Interviewer: The starting design is an antibody Fv against a bacterial protein annotated as "Pathogenicity locus", or possibly one domain of it.

The target is: MPFSKEEKEALIELKGVGPTVIKRFEEIGIHSLEELKQYNAEDIAETVASMLNTTCWKNSPQAKSAINAAISLAKK

The starting Fv is: VH: QVQLVQSGAEVKKPGASVKVSCKASGYTFIDFDIHWVRQAPGQGLEWMGRIEPDDGDTKYAPRLQDRVTMTRDTSTSTVYMELSSLRSEDTAVYYCARSRNDLLGYWGQGTTVTVSS VL: DVVMTQSPLSLPVTLGQPASISCKSSQSLLTSDGFDALNWFQQRPGQSPRRLIYWVDDQSSGVPDRFSGSGSGTDFTLKISRVEAEDVGVYYCMQSLQFPLTFGQGTRLEIK

This is the structural model for those sequences.
Amino acid sequence: MPFSKEEKEALIELKGVGPTVIKRFEEIGIHSLEELKQYNAEDIAETVASMLNTTCWKNSPQAKSAINAAISLAKK
Amino acid sequence: QVQLVQSGAEVKKPGASVKVSCKASGYTFIDFDIHWVRQAPGQGLEWMGRIEPDDGDTKYAPRLQDRVTMTRDTSTSTVYMELSSLRSEDTAVYYCARSRNDLLGYWGQGTTVTVSS
Amino acid sequence: DVVMTQSPLSLPVTLGQPASISCKSSQSLLTSDGFDALNWFQQRPGQSPRRLIYWVDDQSSGVPDRFSGSGSGTDFTLKISRVEAEDVGVYYCMQSLQFPLTFGQGTRLEIK
């Protein structure tokens, strides 16, 4: 199941979190804030980088900052 | 919850200035931009500009950039919009709106500014 | 500036019937990230605007499922599957691709 509209709207209010970040979460199997809170940003960034055959997400401070903000939201 | 409360209605003469306030509550003030949008009577919406409250950075609509100034006071979580050299066509309801990704998700109640001789 | 053009400008609808509003932009709203920066707002009589839909088809919280958006590039549509009395008001599309942010002229929806 995709993120609920309430979850998605809360996510997009975070700095750096747009449709691409949410799409990446869903592509690696994360579909809710409850699931998201179980990860750390390094693991997500590496999983996305591996899936995309690139190091861009792995090496991006902006991507890691956005992922950390999303995890922090999920833990509230 | 997120709330944007604007200052009250204003009546001004042509050539004067008006300063409208927008007090934010229910969220961390410096984390979100505030935009201003106005609506003349019976007309559509016109974007005026936005301010980033963390550093005070602004972007204004080119049509208004010579007359509009936006400022903020982080100690009171308040944004101000000042429009100078008022003309009758500046008669409008002025809205502040909170923004992430330029999506304007929360709006103030509006402030009516009437410019008449 | 990106010019946003809505049609129709006036839309009388019978209660319970569908409604459709077109919005066209003077240039593509597709971002490099692969989404279109097109958003829809509702303004009920006497009220502030309210965001209904963002990024073409994502509903804001509290927006009934009868509202849906579609489109890409320069052509976008807002649909209401069954119009209710509370839907009376003016609907605006807005592009959020670049400053200045620009709105369509508005479509006034009314019950006939």
């Amino acid at each position: 199941m995709p993120f609920s509209k309430e979850e998605k709207e809360a996510l997009i209010e975070l700095k750096g979190v747009g449709p691409t970040v949410i799409k990446r979460f869903e592509e690696i199997g994360i579909h809710s804030l409850e699931e998201l809170k179980q990860y750390n940003a390094e693991d997500i960034a590496e999983t996305v980088a591996s899936m995309l055959n690139t190091t861009c997400w792995k090496n991006s401070p902006q991507a890691k900052s956005a992922i950390n903000a999303a995890i922090s939201l999920a833990k509230k | 919850q997120v709330q944007l409360v604007q200052s009250g209605a204003e009546v001004k003469k042509p050539g004067a200035s008006v300063k409208v306030s927008c007090k934010a509550s229910g969220y961390t003030f410096i984390d979100f931009d505030i935009h201003w949008v106005r609506q003349a009577p019976g007309q559509g919406l016109e974007w005026m500009g936005r301010i980033e409250p963390d550093d005070g950075d602004t972007k204004y609509a080119p049509r208004l950039q010579d007359r509009v100034t936006m400022t903020r006071d982080t100690s009171t979580s308040t944004v101000y919009m000042e429009l100078s050299s008022l003309r009758s066509e500046d008669t409008a309801v002025y809205y502040c709106a909170r923004s992430r990704n330029d999506l304007l998700g929360y709006w103030g109640q509006g402030t009516t500014v009437t410019v008449s001789s | 500036d990106v010019v946003m053009t809505q049609s129709p400008l006036s839309l009388p609808v019978t209660l319970g019937q569908p409604a459709s509003i077109s919005c066209k932009s003077s240039q593509s709203l597709l971002t490099s990230d692969g989404f279109d920066a097109l958003n829809w707002f509702q303004q009920r009589p006497g009220q502030s605007p309210r965001r209904l839909i963002y990024w073409v088809d994502d509903q804001s919280s509290g927006v009934p499922d009868r509202f849906s958006g579609s489109g890409s590039g320069t052509d976008f549509t807002l649909k209401i599957s069954r119009v209710e009395a509370e839907d009376v008001g003016v609907y605006y599309c807005m592009q959020s691709l670049q400053f200045p942010l620009t709105f369509g002229q508005g479509t006034r929806l009314e019950i006939k």

How does it sit?

Designer: The structures are predicted, and every effect on binding is a judgment computed from those modelled interfaces, with nothing measured. HC and LC mark the heavy and light chains, each numbered sequentially.

The Fv covers a target helix, the loop after it and the start of another helix. Along the first helix, target Lys5 meets LC Gln59, Val63 and Asp65, while target Lys8 pairs with LC Asp58. Target Glu9 engages LC Arg51, Ser60 and Ser61, and target Ile12 lies against LC Tyr54 and Trp55. HC Phe32, Arg98 and Arg100 gather around target Glu13, and HC Asn101 bonds to the backbone of target Ile12. Beyond the loop, target Pro19 touches LC Phe35 and Trp55.

Interviewer: What does LC Y54E do?

Designer: Predicted affinity falls sharply, so the starting design remains the incumbent. This framework tyrosine rests against target Ile12, and with glutamate there the complex has no reliable predicted arrangement. Replacing an aromatic ring with a charge beside a hydrophobic side chain probably removes useful packing and adds a cost for shedding water.

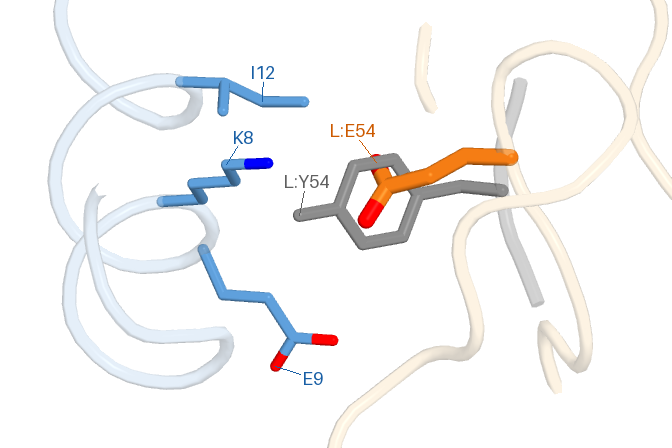
LC Y54E is shown near target Lys8, Glu9 and Ile12, with the old side chain gray, the new one orange and target residues blue. These views use one predicted model apiece and draw its polar contacts as dashes; some don't hold up in repeat predictions, and the text doesn't count them.

Interviewer: And HC N101R?

Designer: It outperforms the start in silico and becomes the incumbent. The asparagine, in CDR-H3, hydrogen-bonds to the backbone of target Ile12. Arginine instead reaches the backbone of target Val17 and lies against target Gly18, which LC Trp55 stops touching. A long hydrogen-bond donor plausibly suits this loop, where glycines leave the backbone accessible.

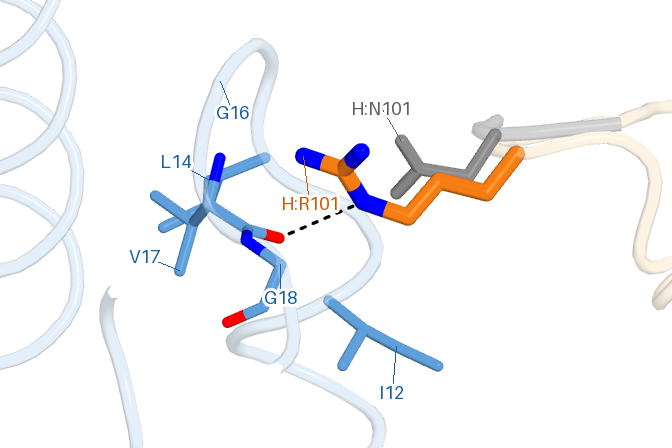
HC N101R is shown with target Ile12, Leu14, Gly16, Val17 and Gly18.

Interviewer: How does LC F35V fare on that background?

Designer: Predicted affinity rises, and the valine is kept. Both side chains at this CDR-L1 position contact target Pro19, but with valine, LC Asp33 also settles against the proline. The smaller residue may let the binder's loop come closer while preserving a nonpolar contact.

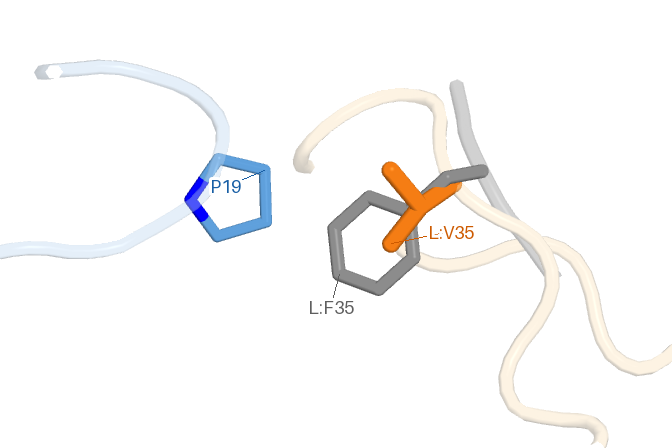
LC F35V is shown beside target Pro19.

Interviewer: What about HC R101E?

Designer: That design underperforms the incumbent in silico, so arginine stays. Its hydrogen bond to the backbone of target Val17 gives way to a glancing contact with target Gly18. A charged glutamate cannot donate a hydrogen bond to a backbone carbonyl, which likely explains the loss.

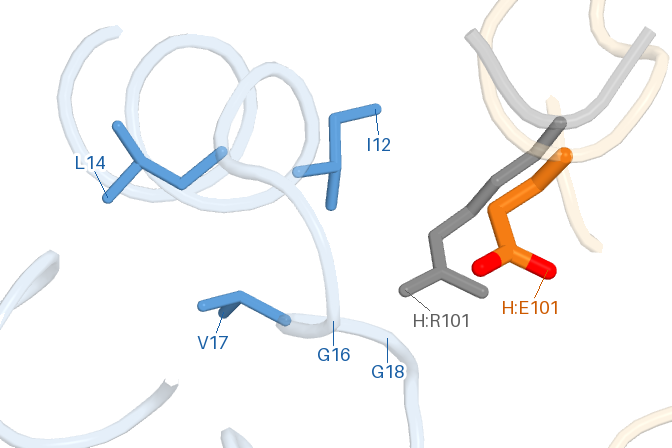
HC R101E is shown with target Ile12, Leu14, Gly16, Val17 and Gly18.

Interviewer: What happens with HC G105P, LC D33E and LC A37D together?

Designer: Predicted affinity rises, and all three pass into the new incumbent. In CDR-L1, LC Glu33 keeps the aspartate's contact with target Pro19 and adds hydrogen bonds to the backbone and side chain of target Thr20. Carboxylates generally suit the start of a helix, where backbone amides lack partners.

HC Pro105 grazes target Glu13, where glycine has no lasting contact, and it might stiffen CDR-H3. LC position 37 has no stable target contact as either residue. Elsewhere, HC Arg100 picks up contact with target Leu14. Because the mutations arrive together, this design cannot show which is responsible.

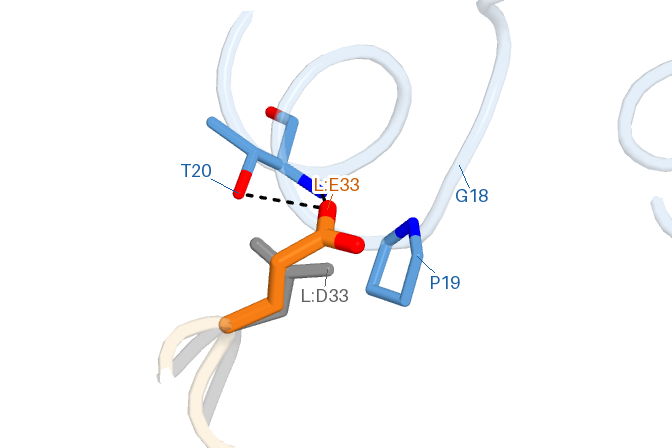
LC D33E is shown with target Gly18, Pro19 and Thr20.

Interviewer: What does HC D55N do?

Designer: Predicted affinity holds about level, and the incumbent stands. Neither aspartate nor asparagine at this CDR-H2 position engages the target steadily, so the charge appears to matter little.

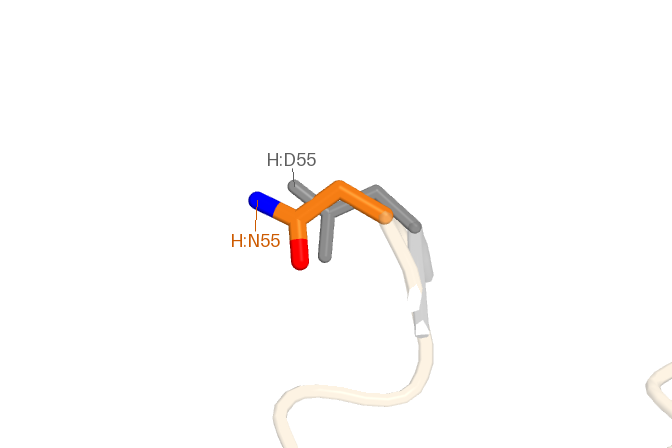
HC D55N is shown, with no target residue close enough to draw.

Interviewer: And HC R101E on the present incumbent?

Designer: Predicted affinity falls again, and arginine is retained. Here it bonds to the backbone of both target Ile12 and Val17, whereas glutamate only brushes Ile12. The same result on two backgrounds supports the idea that this site favors a hydrogen-bond donor.

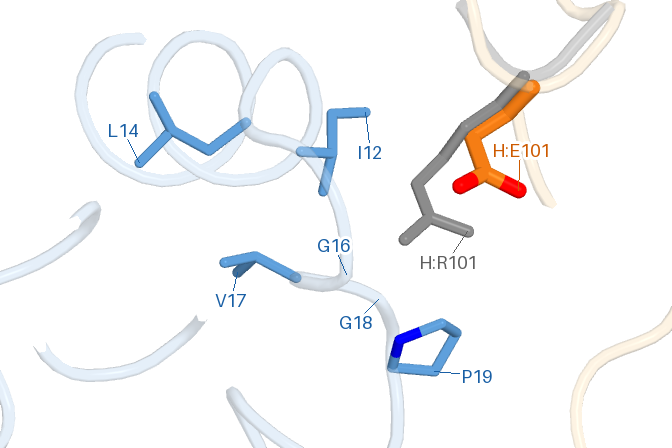
HC R101E is shown with target Ile12, Leu14, Gly16, Val17, Gly18 and Pro19.

Interviewer: Suppose HC D55N comes with LC V56A and LC S96N.

Designer: The design roughly ties the incumbent in silico and is not adopted. The positions lie in CDR-H2, CDR-L2 and CDR-L3 respectively, and none holds a target contact before or after. A residue can belong to a CDR without being part of the interface.

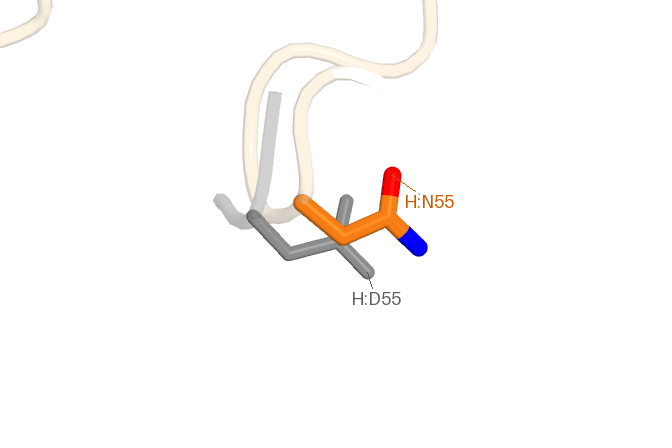
HC D55N appears in close-up, with no target residue near enough to include.

Interviewer: What about LC V56A alone?

Designer: Predicted affinity is essentially unchanged, so valine stays. Its neighbor LC Trp55 lies against the target, but neither valine nor alanine does so consistently. With HC D55N also neutral alone, the preceding tie is unlikely to conceal large opposing effects.

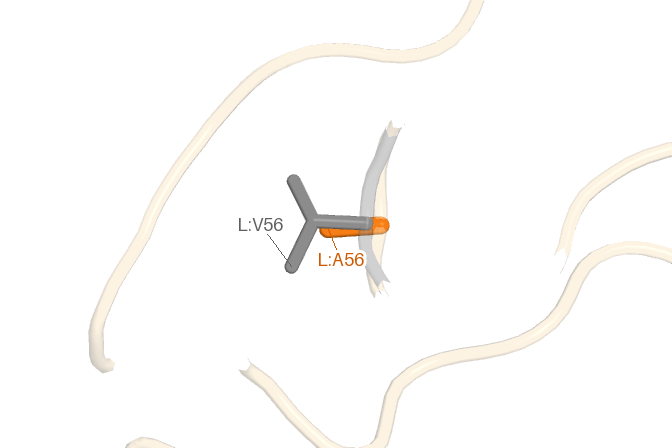
LC V56A is shown, with no target residue within drawing range.

Interviewer: How do HC D102N, LC T31S and LC S96N fare together?

Designer: They perform about as well as the incumbent in silico, and none is carried forward. These are mild polar swaps in CDR-H3, CDR-L1 and CDR-L3, with no persistent target contact in either form. Even directly beside HC Arg101, removing a charge seems tolerated in this combination.

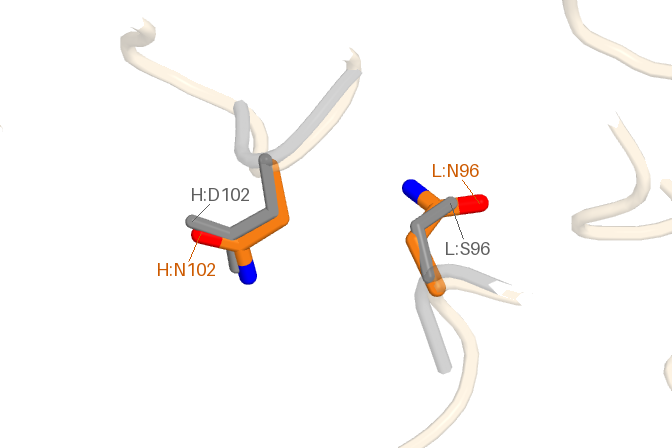
HC D102N and LC S96N are shown, with no target residue close enough to draw.

Interviewer: What comes of HC R100G with LC S60G and LC S61E?

Designer: Predicted affinity drops steeply, and the incumbent is kept. HC Arg100 ordinarily bonds to the backbone of target Glu13 and stretches along target Glu13, Leu14 and Lys15. In CDR-L2, LC Ser61 holds target Glu9 through both backbone and side chain, while LC Ser60 only skims target Lys5 and Glu9.

The mutant cannot be placed on the target with confidence, so any explanation rests on the old contacts. Glycine would remove the arginine's broad contact surface, and LC Glu61 would put a negative charge beside target Glu9. Either could hurt, as could a loop loosened by glycine, and their shares cannot be separated.

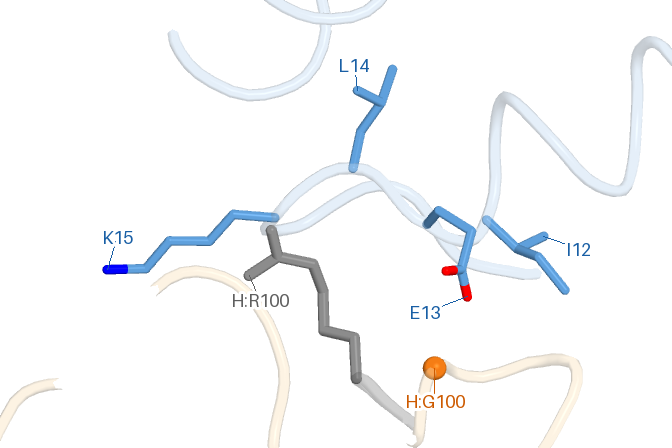
HC R100G is shown with target Ile12, Glu13, Leu14 and Lys15, with the variant laid onto the earlier design's pose.

Interviewer: And LC D57S?

Designer: There is no real shift in predicted affinity, so aspartate remains. Adjacent LC Asp58 forms a salt bridge with target Lys8, but position 57 has no regular target partner as aspartate or serine. Neighboring acids in one loop can have quite different roles.

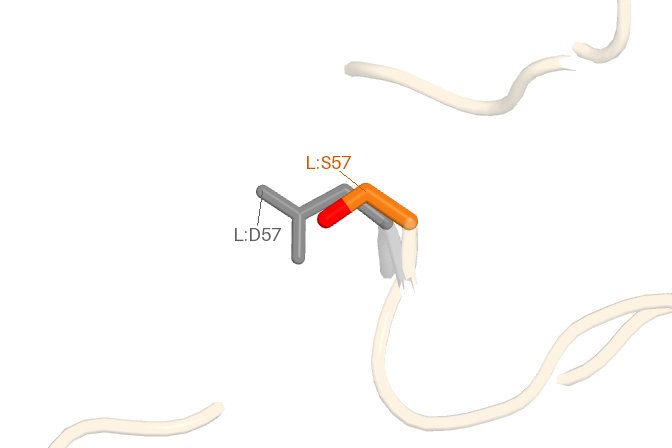
LC D57S is shown, with no target residue near enough to include.

Interviewer: What does HC S99G do?

Designer: It comes out about even in silico, leaving the incumbent in place. Neither residue at this CDR-H3 position keeps contact with the target, although HC Arg101 loses its bond to the backbone of target Ile12. That bond may be dispensable, which fits arginine's earlier gain without it.

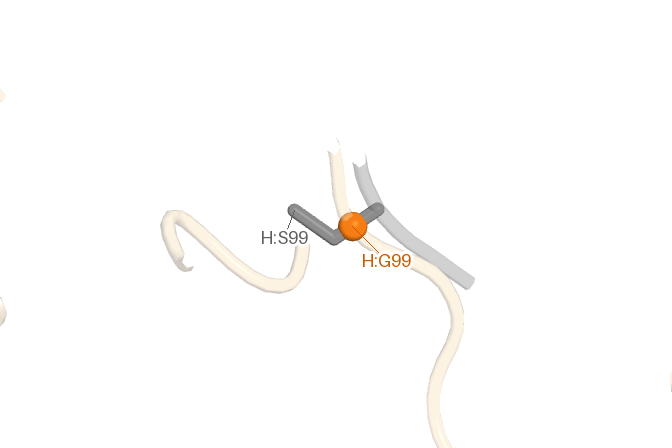
HC S99G is shown, with no target residue within drawing range.

Interviewer: How about HC E52T?

Designer: Predicted affinity stays about where it is, and the mutation is left behind. Neither glutamate nor threonine makes a sustained target contact. As with HC Asp55, this part of CDR-H2 seems to contribute little.

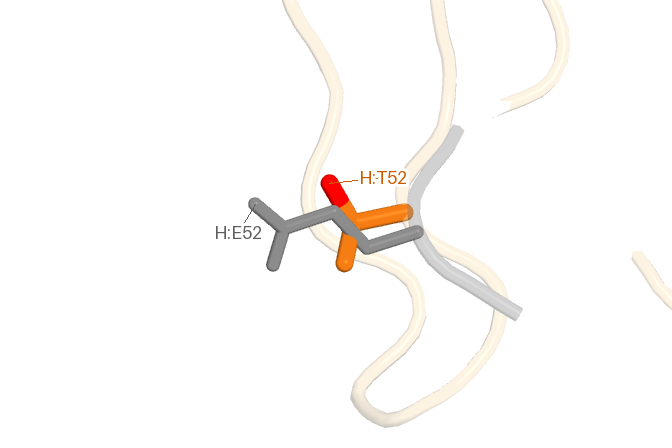
HC E52T appears in close-up, with no target residue close enough to draw.

Interviewer: What happens with LC E33D, which restores the starting residue?

Designer: The design roughly matches the incumbent in silico, and glutamate stays. Aspartate still touches target Pro19 and hydrogen-bonds to target Thr20, losing only the bond to that residue's backbone. Either acid therefore seems adequate. The earlier gain from three mutations may owe more to HC G105P, LC A37D or both, though neither is tested alone and their sparse contacts do not explain it.

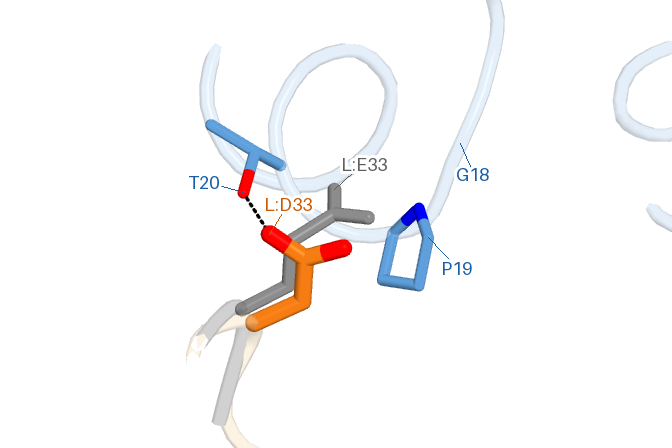
LC E33D is shown with target Gly18, Pro19 and Thr20.

Interviewer: What about HC F32Y, HC Y106L and LC S60T together?

Designer: This design underperforms by a wide margin in silico and is set aside. Locally, little changes. HC Tyr32 in CDR-H1 lies against target Glu13 as phenylalanine does, and LC Thr60 skims target Lys5 and Glu9 as serine does. HC Leu106 in CDR-H3 gives up the tyrosine's faint touch on target Glu13.

The larger changes are elsewhere. HC Arg98 loses its salt bridge to target Glu13, and LC Glu33 loses its hydrogen bonds to target Thr20, while LC Ser61 gains contact with target Glu6. This suggests a shifted fit that disrupts polar contacts, but no single mutation can be blamed.

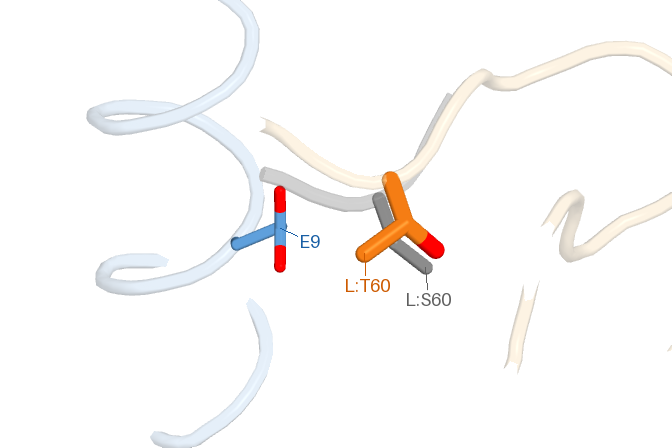
LC S60T is shown beside target Glu9.

Interviewer: And HC R98I with LC E33M and LC S61I?

Designer: Predicted affinity falls far below that of the incumbent, which stays. The original residues supply the salt bridge to target Glu13, hydrogen bonds to target Thr20 and hydrogen bonds to target Glu9, respectively. No dependable pose emerges for the mutant. Nonpolar side chains cannot reproduce those side-chain bonds and would probably leave polar target groups unsatisfied, though the individual costs are unknown.

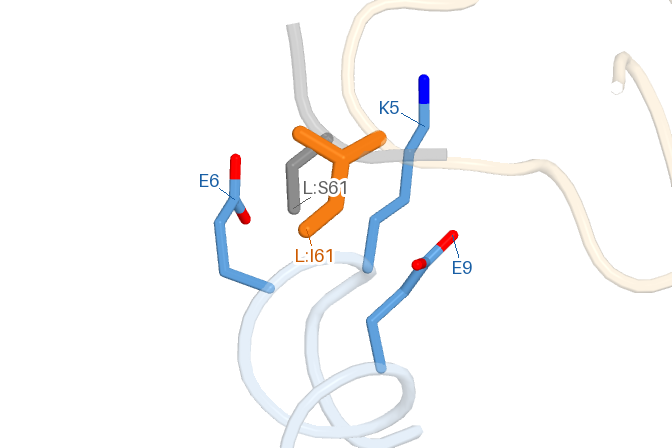
LC S61I is shown with target Lys5, Glu6 and Glu9.

Interviewer: Which design comes out best overall?

Designer: The one carrying HC N101R and G105P with LC D33E, F35V and A37D. It far outperforms the start in silico, and its interface is predicted with confidence.

Its sequence is: VH: QVQLVQSGAEVKKPGASVKVSCKASGYTFIDFDIHWVRQAPGQGLEWMGRIEPDDGDTKYAPRLQDRVTMTRDTSTSTVYMELSSLRSEDTAVYYCARSRRDLLPYWGQGTTVTVSS VL: DVVMTQSPLSLPVTLGQPASISCKSSQSLLTSEGVDDLNWFQQRPGQSPRRLIYWVDDQSSGVPDRFSGSGSGTDFTLKISRVEAEDVGVYYCMQSLQFPLTFGQGTRLEIK

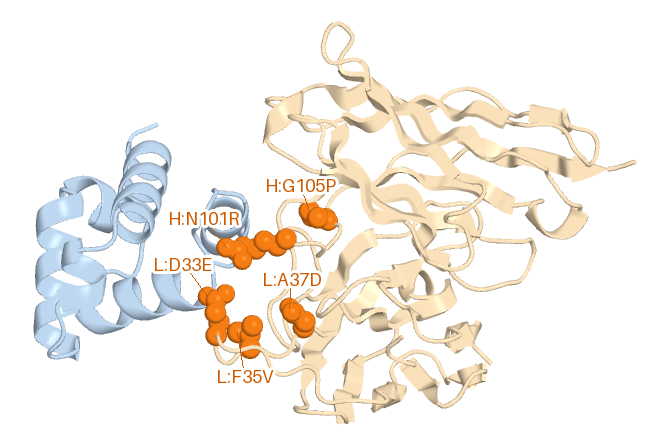
The whole final complex is shown with the target pale blue, the binder pale orange and the side chains that differ from the start as orange spheres.

Interviewer: What does this target want from a binder?

Designer: The predictions favor complementary charges and hydrogen bonds along the first helix. That means LC Asp65 and Asp58 for target Lys5 and Lys8, LC Arg51 and a small polar LC Ser61 for target Glu9, and HC Arg98 for target Glu13. Aromatics provide packing, with LC Tyr54 and Trp55 at target Ile12 and HC Phe32 at target Glu13.

Along the target's loop and the backbone just before it, they favor long hydrogen-bond donors, namely HC Arg100 and Arg101. At target Pro19 and Thr20, they favor compact valine over phenylalanine at LC 35, with either acid at LC 33. HC Pro105 and LC Asp37 are worth keeping together, since their contributions are unresolved.

The clearest thing to avoid is glutamate at LC 54 or HC 101. Combined mutations also argue, less specifically, against stripping the polar side chains from HC 98, HC 100, LC 33 and LC 61, or changing HC 32, HC 106 and LC 60 at once. The single mutations tested outside the contact surface leave predicted affinity about the same.